The target is the bacterial medium/long-chain acyl-CoA thioesterase YigI.

Target sequence: MSHFLEKGREVLNSQPFSCLLGTELTGLSEGTAELSLPIREELKQSYGFVHGGVVSYLADNCLTFAAATVLGHCVTSEYKINYLMPSVGEKLVAKSTVLSFALRQAVCECKVYAIKNGEHSLVAAAQGTIVKVETDSVMKN

Starting nanobody, numbered sequentially along the chain: QLQLVESGGGLVQAGGSMRLSCAASRNVINFIVGWHRQAPGKQRELVAKIEGFVPNYADSVKGRFTISRDNTKNTVYLQMNSLKVEDTAVYYCAAYEIAARKTYWGQGTQVTVSS

Predicted complex (target, then binder):
Amino acid sequence: MSHFLEKGREVLNSQPFSCLLGTELTGLSEGTAELSLPIREELKQSYGFVHGGVVSYLADNCLTFAAATVLGHCVTSEYKINYLMPSVGEKLVAKSTVLSFALRQAVCECKVYAIKNGEHSLVAAAQGTIVKVETDSVMKN
Amino acid sequence: QLQLVESGGGLVQAGGSMRLSCAASRNVINFIVGWHRQAPGKQRELVAKIEGFVPNYADSVKGRFTISRDNTKNTVYLQMNSLKVEDTAVYYCAAYEIAARKTYWGQGTQVTVSS
């Protein structure tokens, strides 16, 4: 259990874009992941909400972290996101779950919450397909 | 360019344990890392690998061998328990760089299991 989280934090810290944004891995278990992102002025769009691209990044990365626990090295093939409410508050929290997986792919869902004064508001929901990266034949079973 | 150097091989009695190490010349956190072996007169075979968080093992070693890694030391390990004469082989460290689509190999370390 806890060994997933430590290893996952090493992976997150190897992602320059996640480091630039300030993303934290707060949960990682088989088939589930949680990311946290403090809201800063640099992440906002012109109306003062967190930019939809940042919300989408958080969902996308969270989907792939959950999938990685069952697939290993993987990438997003596709996902859809619905923006449900303006993202305002102190931080965003994304929570993802593997819904189903096979040898080379997983379908995952992710919910993104904005935290304001201790209250959680669902600001986005996503579902996507995550696929195992191609590898050299010598590394195949 | 990536250099891989194995160590820890040698002679061990059947039923014994041994730990192999593979030192990488740079960080391999985003590589698929693993161990292969080649017994005399046989083809090289995959023994164990790690893909991100997910280890996989050849059926012949499941439950006896454990692959692990320490990314702060750029090192991959193979813990071998309950060794059998059939495990006698040269063991090779391998790392696959996903972005470059290239596999790097160590020069191997001999493991000999005596009955």

Every effect described here rests on how a structure prediction model rates the interface, so structures and outcomes alike are computed, not measured.

The first variant puts E51L into CDR2 and scores far below the starting nanobody, our initial template. The binder's Glu51 forms a salt bridge with the target's Lys132, which leucine cannot do, and the model no longer places the nanobody reliably. This spot seems to need a polar side chain.

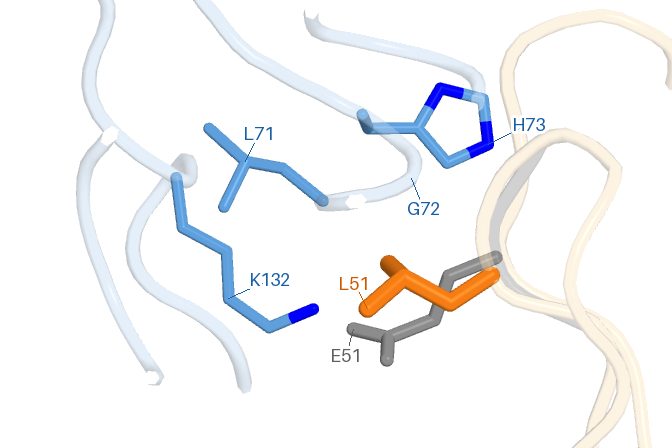
E51L laid onto the template's pose, with the old side chain gray, the new one orange, and target residues Leu71, Gly72, His73 and Lys132 blue. In every panel, a dashed line is a polar contact in that particular model; a bond that most other predictions lack is treated as absent in the text.

A94M, in CDR3, is predicted to diminish binding. Ala94 only grazes the target's Met139, and with methionine in its place no convincing complex emerges. The long side chain may need more room than is available.

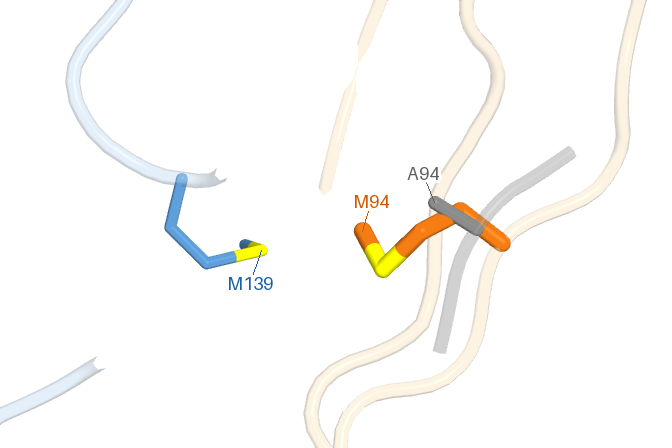
A94M beside the target's Met139.

In CDR1, G34Y also scores below the template. Tyrosine rests against the target's Met139, which glycine hardly reaches, and the binder's Trp105 gains contact there too. However, the binder's His36, Lys49 and Thr103 lose their hydrogen bonds to the target's tail, suggesting that the ring nudges this stretch out of position.

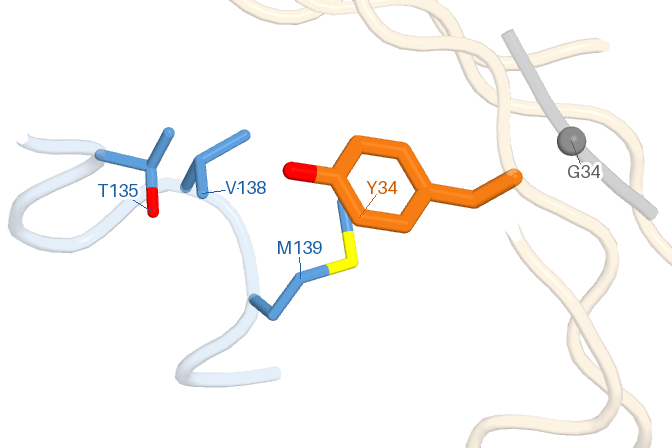
G34Y with target residues Thr135, Val138 and Met139.

The CDR1 edit I29N is predicted to diminish binding sharply. Ile29 lies against Glu10 and Val11 on a target helix, whereas the asparagine variant has no dependable binding pose. Lost hydrophobic contact is a likely cause.

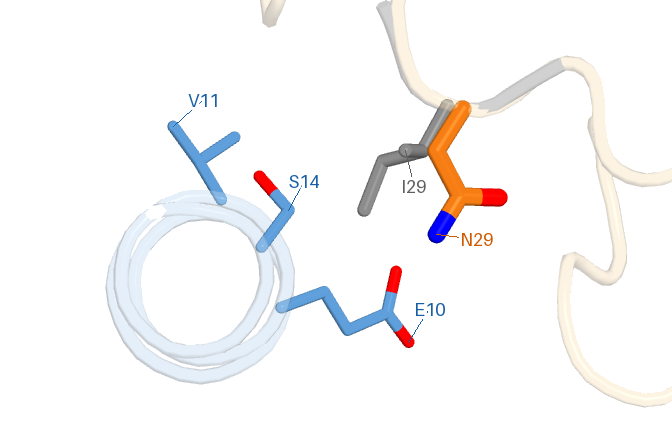
I29N near the target's Glu10, Val11 and Ser14.

Shortening a CDR2 side chain with E51D is predicted to boost binding. Aspartate keeps the salt bridge to the target's Lys132 while also fitting against Gly72 and hydrogen bonding to the backbone of His73. The shorter reach appears to suit this target loop, although the binder's Ile32 loses touch with His73. This variant becomes the template.

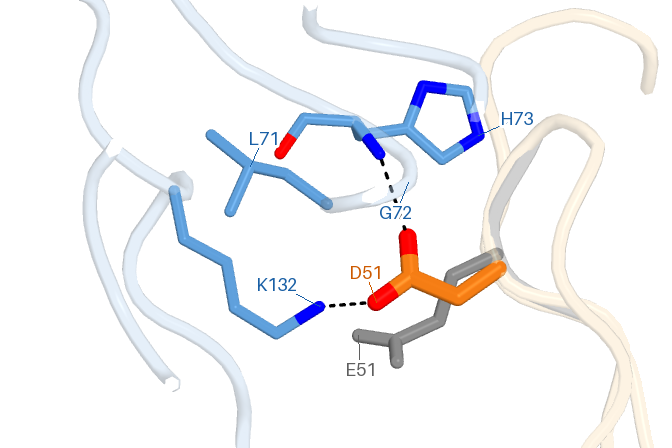
E51D among target residues Gly72, His73 and Lys132.

K49G, also in CDR2, scores level with the new template and is not kept. Lys49 donates a hydrogen bond to the backbone of the target's Met139, while glycine makes no lasting contact. That bond looks dispensable on its own.

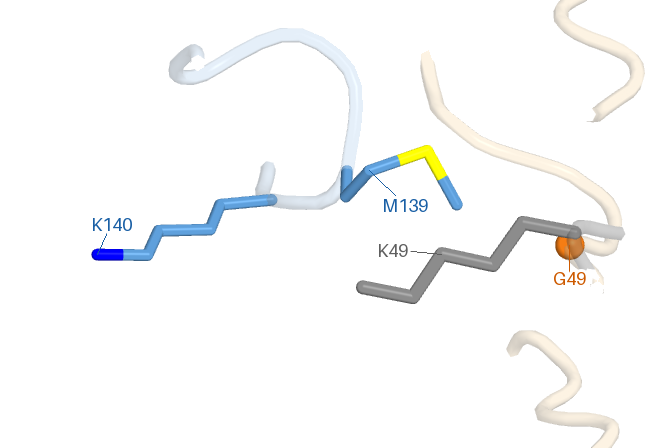
K49G beside the target's Met139 and Lys140.

With D51S, the design falls far below the template. Where aspartate engages the target's Gly72, His73 and Lys132, serine leaves the model unsure how the proteins meet. Polarity alone is apparently insufficient, perhaps because the hydroxyl cannot reach the same partners.

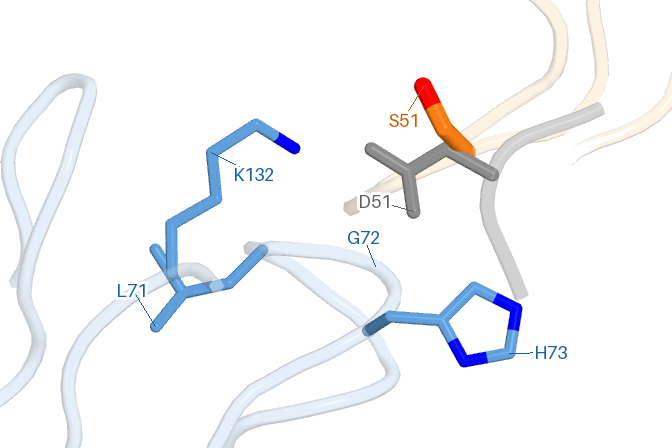
D51S overlaid on the template's pose, with the target's Gly72, His73 and Lys132.

Placing a ring in CDR1 with I32Y leaves predicted binding essentially unchanged. Tyrosine retains isoleucine's contacts with the target's Thr135 and Met139, reaches His73, and hydrogen bonds to the Val133 backbone. Meanwhile, the binder's Val54 loses the target's Val70 and Gly72, and the binder's Tyr96 loses Met139. Gains and losses may cancel, and Ile32 stays.

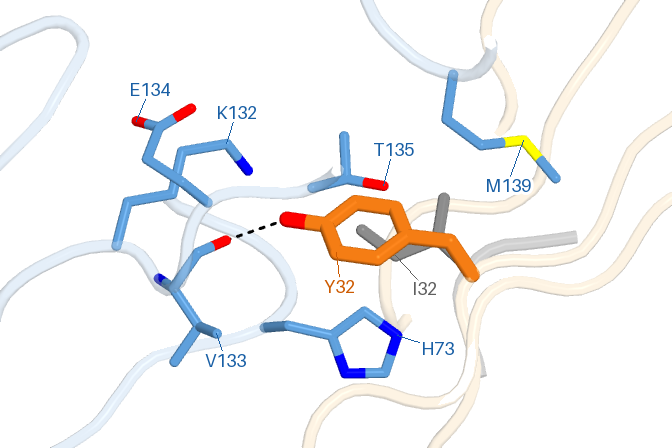
I32Y with target residues His73, Val133, Thr135 and Met139.

F53S, in CDR2, scores far below the template. Phe53 nestles among the target's Phe4, Lys7, Gly8, Val11, Leu28, Ala68 and Thr69, a pocket built mostly from helices. The serine variant cannot be docked with confidence, plausibly because a small polar group leaves that pocket empty.

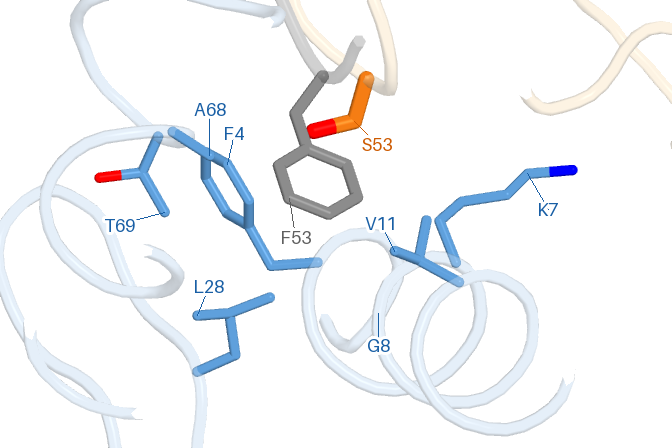
F53S laid onto the template's pose, amid target residues including Phe4, Val11, Leu28 and Ala68.

Removing a charge with D51N makes little difference to predicted binding. Asparagine gives up the salt bridge to the target's Lys132 but preserves the Gly72 contact and the bond to the His73 backbone. Taken with leucine, serine and glutamate, this suggests that length and hydrogen bond geometry matter more here than charge. The template keeps Asp51.

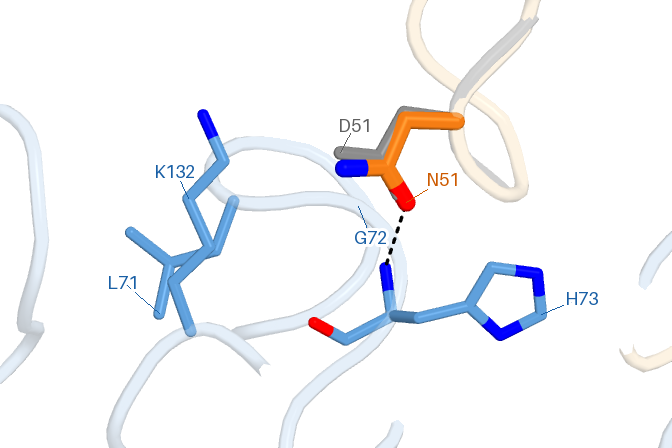
D51N next to the target's Gly72, His73 and Lys132.

F53W enlarges the CDR2 ring and is predicted to diminish binding greatly. Tryptophan still touches much of the target's pocket but misses Val11 and Thr69, and the binder's Arg69 loses its backbone hydrogen bond to the target's Lys7. Since serine also fares badly, the pocket seems sized for phenylalanine.

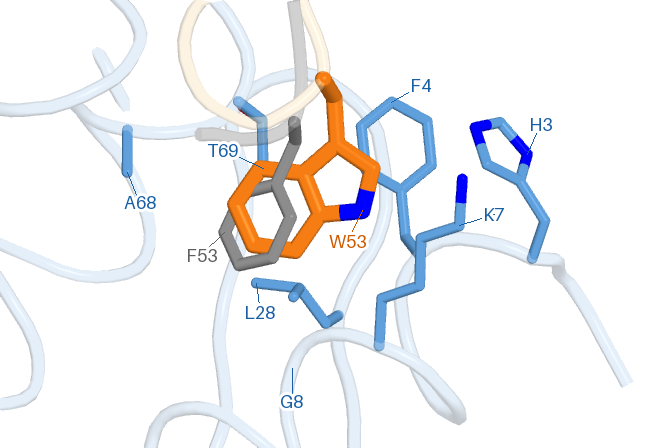
F53W with the target's Phe4, Lys7, Leu28, Ala68 and Thr69.

The CDR1 variant N30Y scores on a par with the template and is set aside. Asn30 only brushes the target's Ser14 and His73, whereas tyrosine hydrogen bonds to Ser14. The neighboring Ile29 gains a backbone bond to the target's His73 but loses contact with Glu10, in what looks like an even trade.

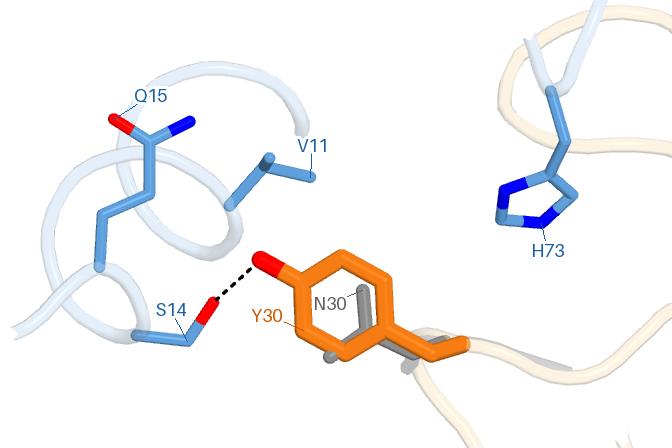
N30Y near target residues Val11, Ser14, Gln15 and His73.

In CDR3, T103Y lands far below the template. Both side chains touch the target's Val138, but only threonine hydrogen bonds to Asp136. The binder's Tyr96 also loses contact with Asp136, so the bulky ring may disturb how CDR3 holds the target's tail.

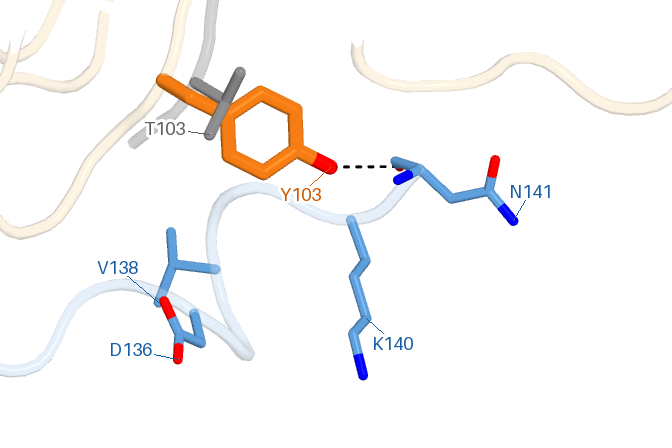
T103Y beside the target's Asp136, Val138, Lys140 and Asn141.

Y96L, in the same loop, is predicted to diminish binding. Tyr96 spans the target's Thr135, Asp136 and Met139. Leucine keeps Thr135 and Met139 but misses Asp136, and the binder's Thr103 slips off the target's Val138. A smaller hydrophobic group seems to replace only part of the ring's surface.

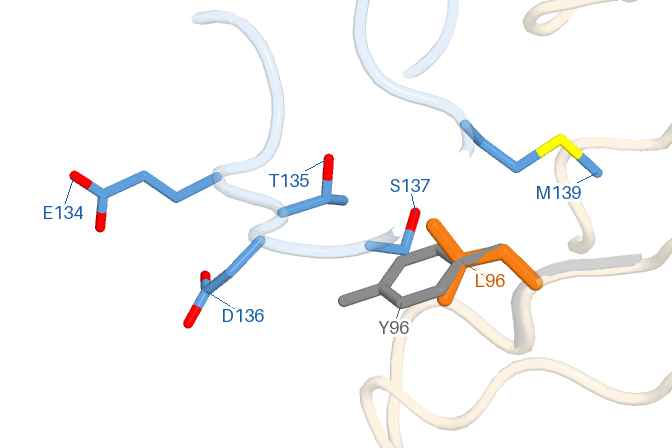
Y96L with target residues Thr135, Asp136 and Met139.

Back in CDR1, I29Q scores far below the template. Here isoleucine covers the target's Glu10, Val11 and Ser14, while glutamine contacts only Glu10, adding a hydrogen bond to its backbone. As with asparagine, a polar amide appears to be a poor substitute for hydrophobic contact along this helix.

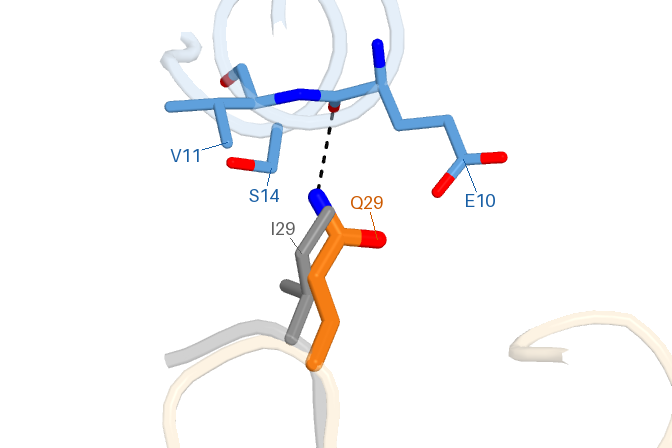
I29Q alongside the target's Glu10, Val11 and Ser14.

A94V, at the base of CDR3, scores above the template. Valine sits against the target's Met139, which alanine scarcely reaches, and the target's Val138 now leans on the binder's His36 instead of Thr103. Given the earlier methionine result, a compact branched side chain probably fills the gap without crowding it. The edit joins E51D in the template.

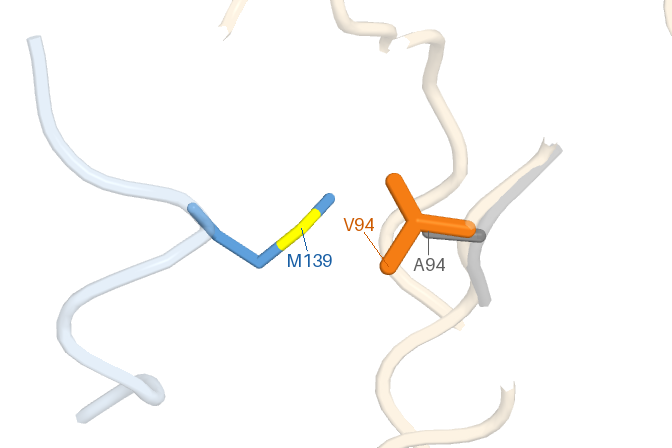
A94V next to the target's Met139.

Y96K is predicted to diminish binding steeply. Lysine maintains none of tyrosine's contacts with the target's Thr135, Asp136 and Met139, and the binder's framework residue Leu46 loses Met139 as well. A flexible, charged chain seems to offer even less of the needed surface than leucine does, so Tyr96 stays.

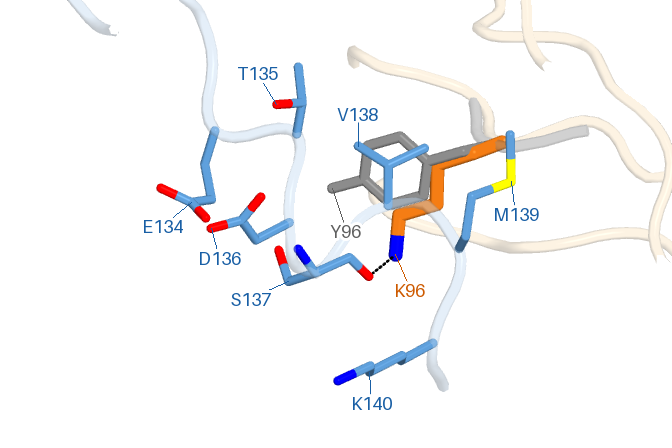
Y96K with target residues Glu134 through Lys140.

The best design overall carries E51D and A94V. It scores far above the starting nanobody, with moderate confidence in its predicted interface.

Final sequence: QLQLVESGGGLVQAGGSMRLSCAASRNVINFIVGWHRQAPGKQRELVAKIDGFVPNYADSVKGRFTISRDNTKNTVYLQMNSLKVEDTAVYYCVAYEIAARKTYWGQGTQVTVSS

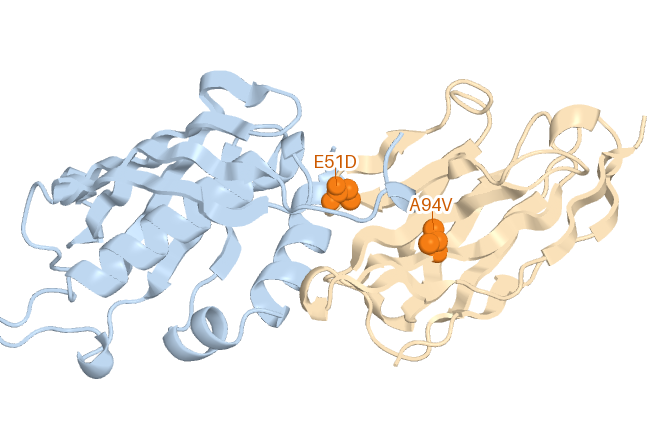
The final complex, with the target pale blue, the binder pale orange, and the side chains from E51D and A94V as orange spheres.

Against YigI's helices, the predictions favor well-fitted hydrophobic side chains: phenylalanine at binder position 53 to fill the pocket, and isoleucine at 29 to cover the surface around the target's Val11. At binder position 51, they favor aspartate or asparagine, sized to hydrogen bond with the target's His73 backbone. Along the target's tail, from Thr135 to Met139, they favor a binder with compact valine at 94, a tyrosine ring at 96 and a small hydrogen-bonding threonine at 103.

Binder positions 30, 32 and 49 tolerate the edits tried without benefiting from them. The predictions argue against polar amides at 29, leucine or serine at 51, serine or tryptophan at 53, loss of the ring at 96, and large side chains at 34, 94 or 103. Throughout, a close fit appears to count for more than added bulk or an extra hydrogen bond.